# Mutations in a minibinder against a bacterial peroxiredoxin

A proline in a helix of the target, a bacterial thioredoxin-dependent peroxiredoxin, lay where two helices of a 94-residue minibinder converged. All structures and binding outcomes here were computed rather than measured.

Target: MKEGTSVRLPRVQTAEGTWLDLEALAREGWLVLFFYPKSGSPGCTLQARRYAALAEEFRKLGAHVLGVSAEPQHIQCAFSERVRVRTVPDPAGHLASIFGVGRFLGHLRRDTVVVNHHLVVEKIWRGTNPLRDADRVLAYLKATSHGPEVTRAD

Starting binder: NFKKVQSLMEDAQDNILIIMDNPDLDPEKQKKFIKRQIKAKKELYKLAKKRYKEVKEQLEENPDDEALQYQERYYKDALKVLKYMIKDLKEKLQ

The predicted pose of the binder on its target:
Amino acid sequence: MKEGTSVRLPRVQTAEGTWLDLEALAREGWLVLFFYPKSGSPGCTLQARRYAALAEEFRKLGAHVLGVSAEPQHIQCAFSERVRVRTVPDPAGHLASIFGVGRFLGHLRRDTVVVNHHLVVEKIWRGTNPLRDADRVLAYLKATSHGPEVTRAD
Amino acid sequence: NFKKVQSLMEDAQDNILIIMDNPDLDPEKQKKFIKRQIKAKKELYKLAKKRYKEVKEQLEENPDDEALQYQERYYKDALKVLKYMIKDLKEKLQ
Repeated sequence: MKEGTSVRLPRVQTAEGTWLDLEALAREGWLVLFFYPKSGSPGCTLQARRYAALAEEFRKLGAHVLGVSAEPQHIQCAFSERVRVRTVPDPAGHLASIFGVGRFLGHLRRDTVVVNHHLVVEKIWRGTNPLRDADRVLAYLKATSHGPEVTRAD
Repeated sequence: NFKKVQSLMEDAQDNILIIMDNPDLDPEKQKKFIKRQIKAKKELYKLAKKRYKEVKEQLEENPDDEALQYQERYYKDALKVLKYMIKDLKEKLQ
């Protein structure tokens, strides 16, 4: 999977059970998918908490942020509520496969993907630093959002 | 015990987020707080490293123990995250 590639995205169910049309979310501005290995680990908790702390900034840019792990829904639900970030179970690896997100010992790699409103893969970061991932994504979107194609929902 | 390390890691996360989110903090107070955070995280790193070694030894004796398997992965990730935090805090002192 390369940046600049057009993608088709499935409908998914969040850990809380809400159905999302990922293509519709991307069309509102940006779709940010941060893939993480394990709910409740220190790195995943810090990463998710940082995305939550920046949620208003992402919202102002029309960016929808979702965490993705291979874990089943019930494992993610408690985590999602505690860290206040929506998460999507990907136990069959369908989302991970679309973006070439690898596995190690049954856990997804820590990769982050941004899809733009044209359903094009805007950016991919592999092996992200959980402390800095959210800030780097936000900085990238701010720098890119000065363009005419970005629609804000604030 | 494991719950103690988890609680200390949550405190470490809360405090790093405070530093990242508070651009209006008095520079002198911020330096003092950052120095305190580096010291605390280095002490937590020592504790987590000791506990990681103990869990690995226990896992050798009971390799199928799911709680030990979870703790081993937790400690391994905690050590990595603490290194990132300490590095970032040291860079902010400059």

Binder M9, Q13, Y74, D77, A78 and V81 surrounded that proline, target P42. Binder helix 1 also reached target L46, R49 and R50, while helix 3 extended from target K38 to the N129–R132 stretch. Each trial mutated the best design so far, the incumbent, and was compared with it.

## Trial 1: M20K+D77G+Y84H

The M20K+D77G+Y84H variant showed greatly reduced predicted binding. Binder M20 had packed against target R50 and L131, Y84 against target N129 and P130, and D77 had paired with target R110. No reliable pose emerged, and the three effects could not be separated.

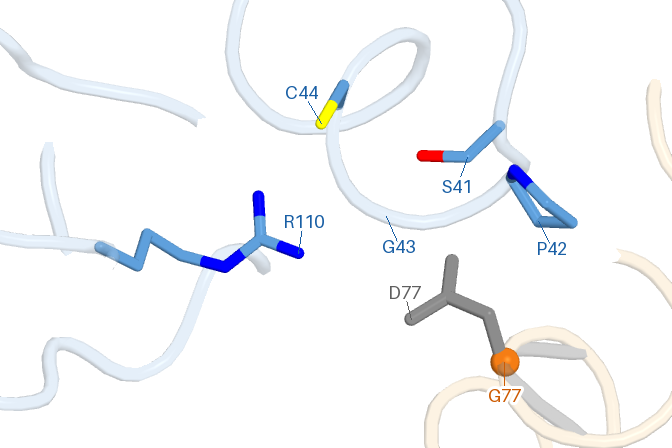
D77G overlaid on the incumbent's pose, with the old side chain gray, the new residue orange, and target residues including P42, G43 and R110 blue. Throughout, dashed lines are the polar contacts of just the one model drawn; the description keeps to bonds found in a majority of the models.

## Trial 2: Q13H+M20E+Y74F

For Q13H+M20E+Y74F, the computed verdict was strongly unfavorable. Binder Q13 had hydrogen-bonded to the backbone of target P42, and Y74 had rested on that proline. Those positions changed while M20 became charged, and the binder could not be placed confidently.

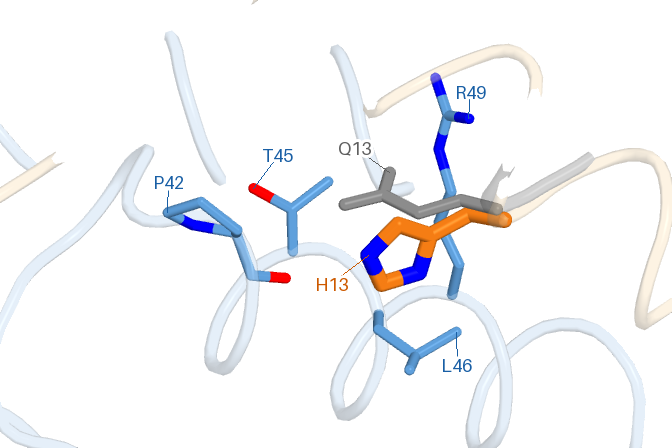
Q13H overlaid on the incumbent's pose near target P42, T45 and L46.

## Trial 3: E10S

Bearing E10S, the binder was predicted to bind about as strongly as before. The helix 1 glutamate had only grazed target R49 and serine made no lasting contact, so little seemed at stake. E10 was retained.

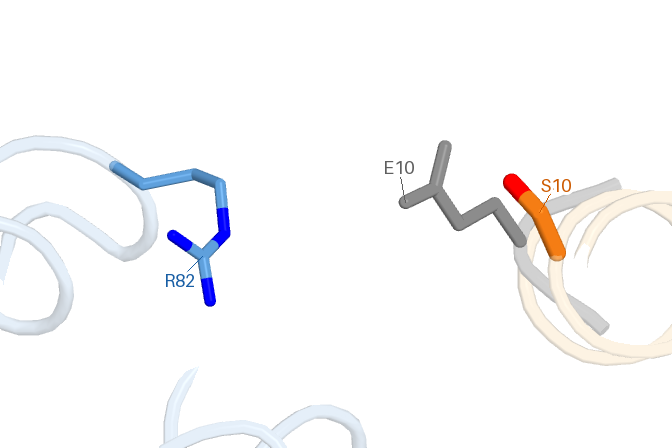
E10S beside target R82.

## Trial 4: Q13R+L17T+Y74M

Q13R+L17T+Y74M showed sharply reduced modelled binding and no dependable pose. Binder L17 had lain against target L46, R49 and R50. Threonine may have covered that patch poorly, or the new arginine may have been repelled nearby, but neither was tested alone.

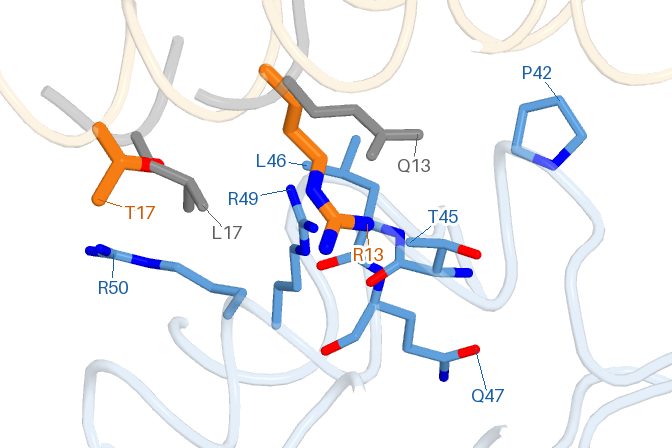
Q13R and L17T overlaid on the incumbent's pose near target L46, R49 and R50.

## Trial 5: Q13N+D21T+Y84W

The predicted verdict on Q13N+D21T+Y84W was unfavorable. Binder N13 kept only its packing on target L46, T21 gave up the salt bridge to target R50, and W84 preserved the contacts with target N129 and P130. The lost polar interactions may have contributed.

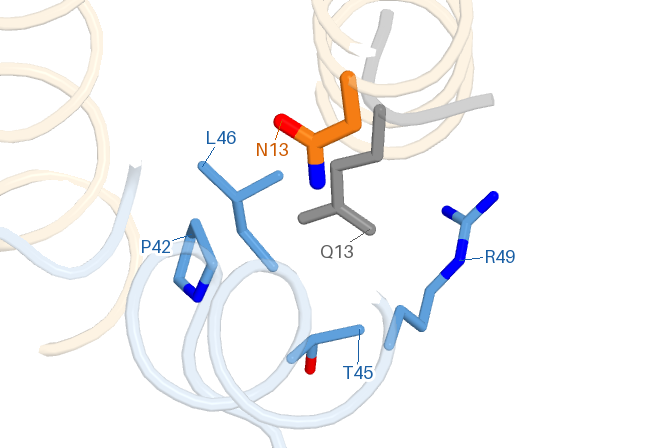
Q13N near target P42, T45 and L46.

## Trial 6: D88E

With D88E, the binder was predicted to bind more strongly, and it became the incumbent. Both acids, on helix 3, packed against target L131 and formed a salt bridge with target R132. Glutamate's extra methylene may have eased that pairing.

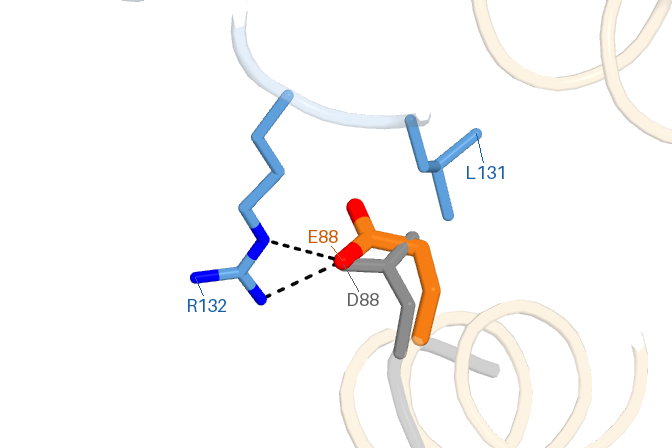
D88E beside target L131 and R132.

## Trial 7: Y74D+V81S+E88L

The Y74D+V81S+E88L variant showed much poorer computed binding, without a credible pose. Two binder side chains that had covered target P42 became smaller and more polar, and an acid paired with target R132 disappeared. Any of these could have mattered.

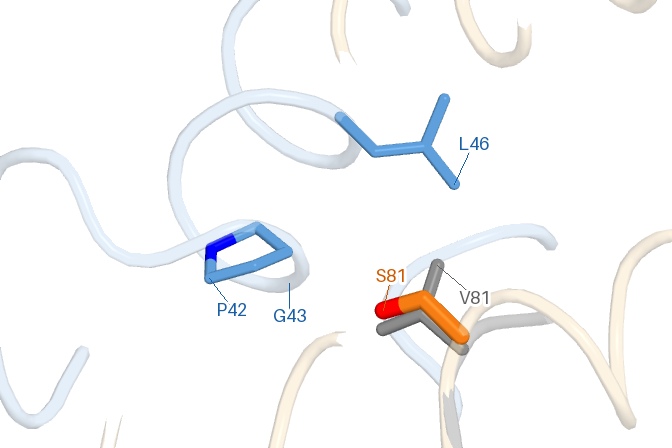
V81S overlaid on the incumbent's pose near target P42, G43 and L46.

## Trial 8: A78I

For A78I, the modelled verdict was decidedly unfavorable. Isoleucine touched target P42 as alanine had, and binder Q13 gained packing there, but binder V81 lost it. The branched side chain probably crowded the space around the proline.

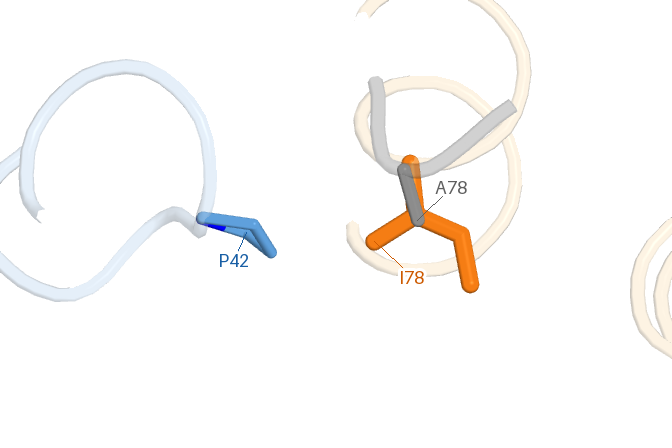
A78I against target P42.

## Trial 9: M9N+L17M+Y70W

Carrying M9N+L17M+Y70W, the binder was expected to bind far less strongly. The replaced residues had packed against target P42, the L46 patch and K38, respectively. Without a trustworthy pose, no single cause could be assigned.

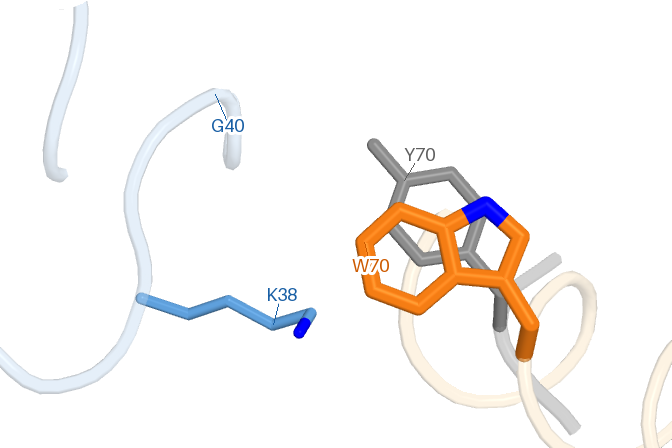
Y70W overlaid on the incumbent's pose near target K38 and G40.

## Trial 10: L17E

L17E showed a large drop in predicted binding and no convincing pose. Although target R49 and R50 might seem to invite an acid, binder L17 had also covered target L46. The position apparently needed nonpolar packing more than complementary charge.

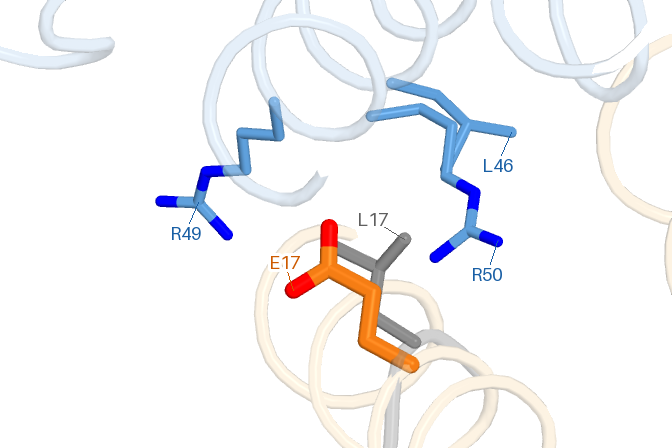
L17E overlaid on the incumbent's pose near target L46, R49 and R50.

## Trial 11: D14L

The computed verdict on D14L was strongly favorable, and it became the incumbent. Leucine surrendered a salt bridge to target R49 and only brushed that residue and T45. Binder Q13 gained contacts with target G43 and the T45 backbone, while binder I16 moved from target L131 to L46. The benefit may therefore have come from helix 1 settling differently.

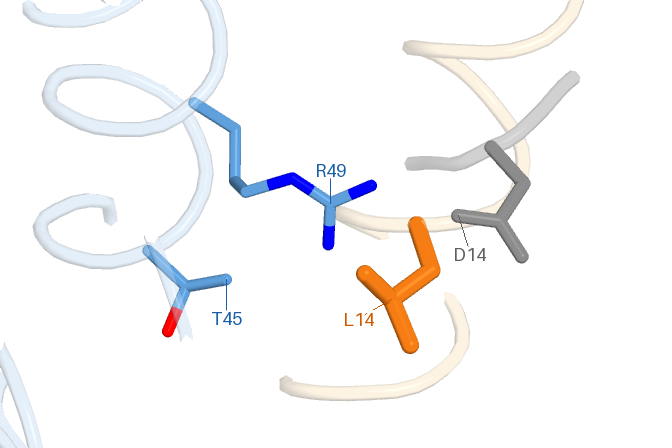
D14L near target T45 and R49.

## Trial 12: E10D

Bearing E10D, the binder was predicted to bind much less strongly. In the new incumbent, binder E10 had hydrogen-bonded to target T45 and paired with target R82. Aspartate paired with target R49 instead, and binder Q13 lost two hydrogen bonds to the target backbone. Unlike in trial 3, glutamate's reach now seemed important.

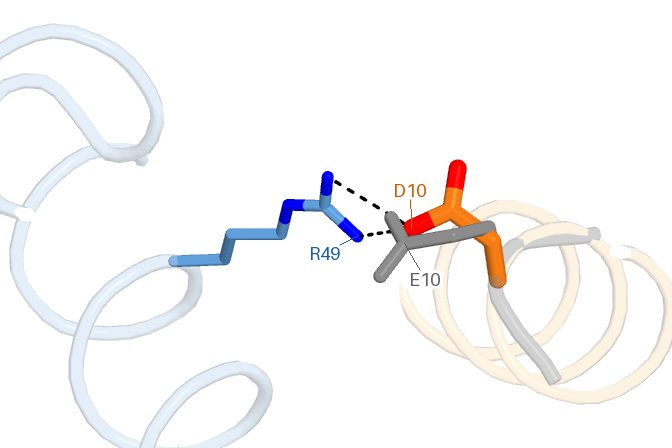
E10D beside target R49, with the incumbent overlaid on the new pose.

## Trial 13: E10Q+D21E+V81T

E10Q+D21E+V81T showed greatly reduced modelled binding. Binder E21 kept the salt bridge to target R50, and T81 added a hydrogen bond to the backbone of target G43. Binder Q10, however, lost hold of target T45 and R82, a plausible but unisolated cause.

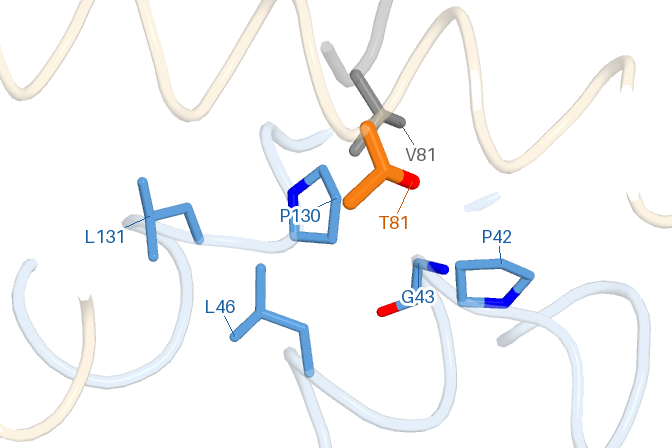
V81T near target P42, G43 and L46.

## Trial 14: E10G+E88Q+E91M

For E10G+E88Q+E91M, the predicted verdict was heavily unfavorable. Binder G10 and M91 made no persistent contact, while Q88 packed against target L131 and R132. Three salt bridges vanished, one to target R82 and two to R132, suggesting a collective electrostatic cost.

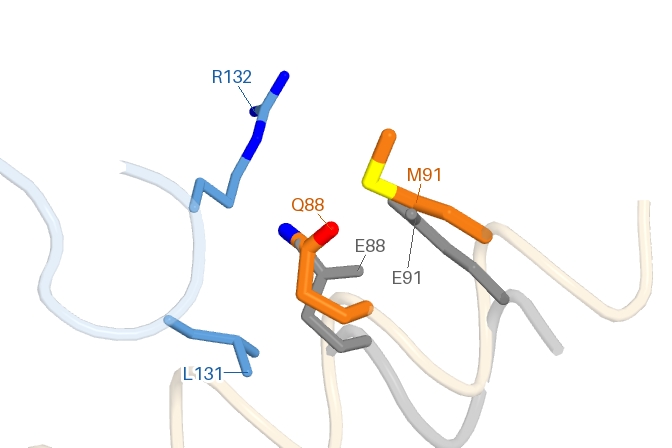
E88Q and E91M near target L131 and R132.

## Trial 15: D77S

With D77S, the binder was expected to bind far more weakly. Serine kept the packing on target P42 and added a hydrogen bond to the G43 backbone, while binder Q13 lost its G43 contacts. The local contacts did not explain the decline, though losing negative charge may have contributed.

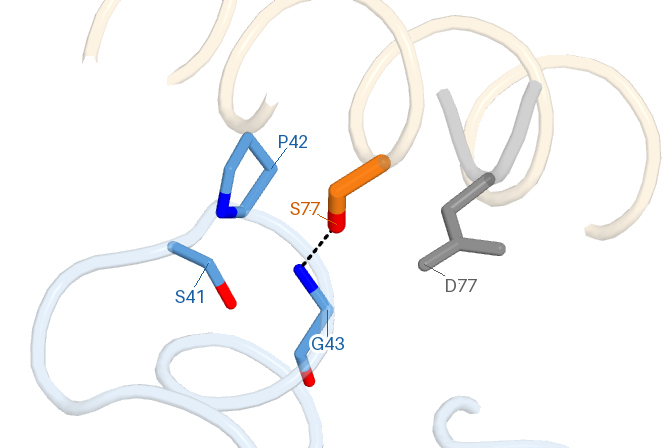
D77S beside target S41, P42 and G43.

## Trial 16: Y74R

The Y74R variant showed severely reduced computed binding, with no reliable pose. Binder Y74 had packed on target P42. Arginine probably lacked the aromatic face that suits a proline ring, and it added positive charge near target K38.

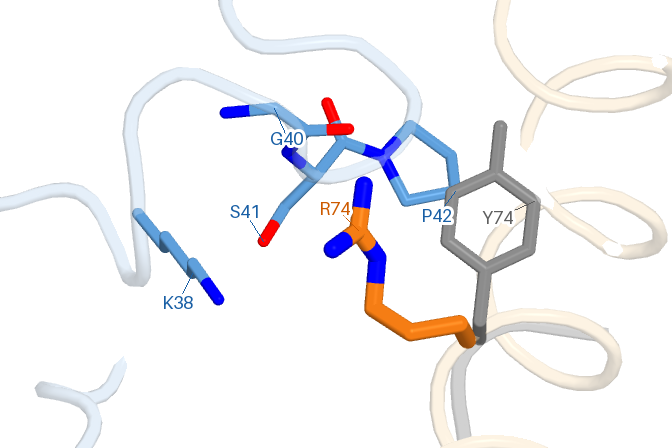
Y74R overlaid on the incumbent's pose near target K38 and P42.

## Trial 17: Q13I+D21S+E88Y

The modelled verdict on Q13I+D21S+E88Y was favorable, and it became the incumbent. Binder I13 traded hydrogen bonds to the target backbone for packing across P42, T45 and L46. Binder S21 hydrogen-bonded to target R50 in place of a salt bridge, and Y88 lay against target L131 and R132, giving up another. Broader nonpolar contact may have compensated, but no mutation could be credited individually.

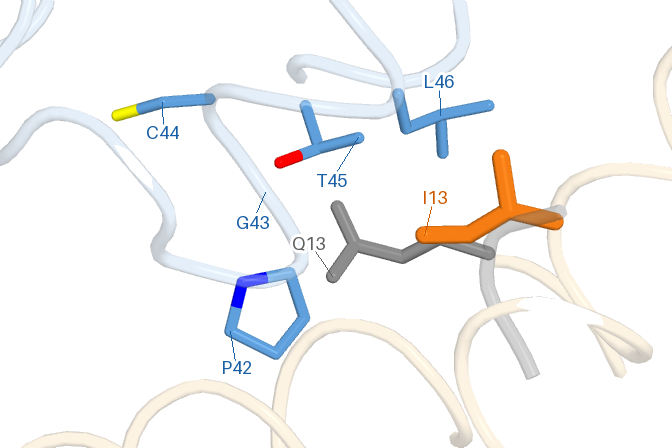
Q13I against target P42, T45 and L46.

## Best design

The best design combined Q13I+D14L+D21S+D88Y, with position 88 reached by way of glutamate. It was predicted to bind far better than the starting binder, through a confidently modelled interface.

Final binder: NFKKVQSLMEDAILNILIIMSNPDLDPEKQKKFIKRQIKAKKELYKLAKKRYKEVKEQLEENPDDEALQYQERYYKDALKVLKYMIKYLKEKLQ

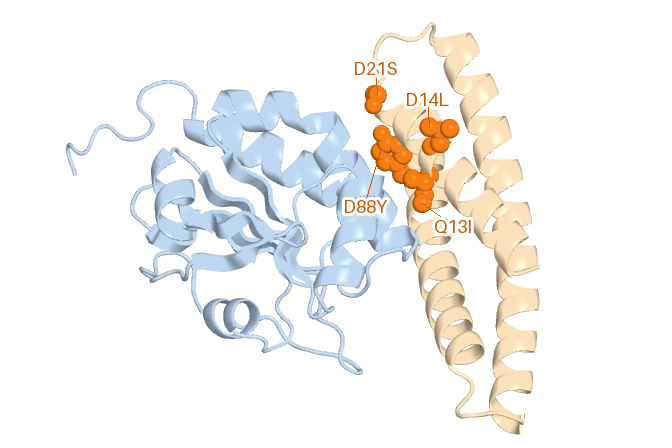
The final complex, with the target pale blue, the binder pale orange, and side chains that differ from the start as orange spheres.

## What the target wants

The predictions favored a close, largely nonpolar enclosure of target P42 by binder M9, I13, Y74 and V81, with aspartate at 77 and a small residue at 78. They favored leucine at binder 17 over target L46, and leucine rather than aspartate at 14. Binder I16, M20, Y84 and Y88 covered target L131, although their individual contributions remained uncertain.

Polar residues met the surrounding target arginines: binder E10 paired with R49 and R82, D77 with R110 and E91 with R132, while S21 hydrogen-bonded to R50. Salt bridges were not uniformly valuable, since those at binder 14, 21 and 88 were dispensable. The predictions argued against an acid at 17, arginine at 74, added bulk at 78, serine at 77 and, once L14 was present, shortening E10.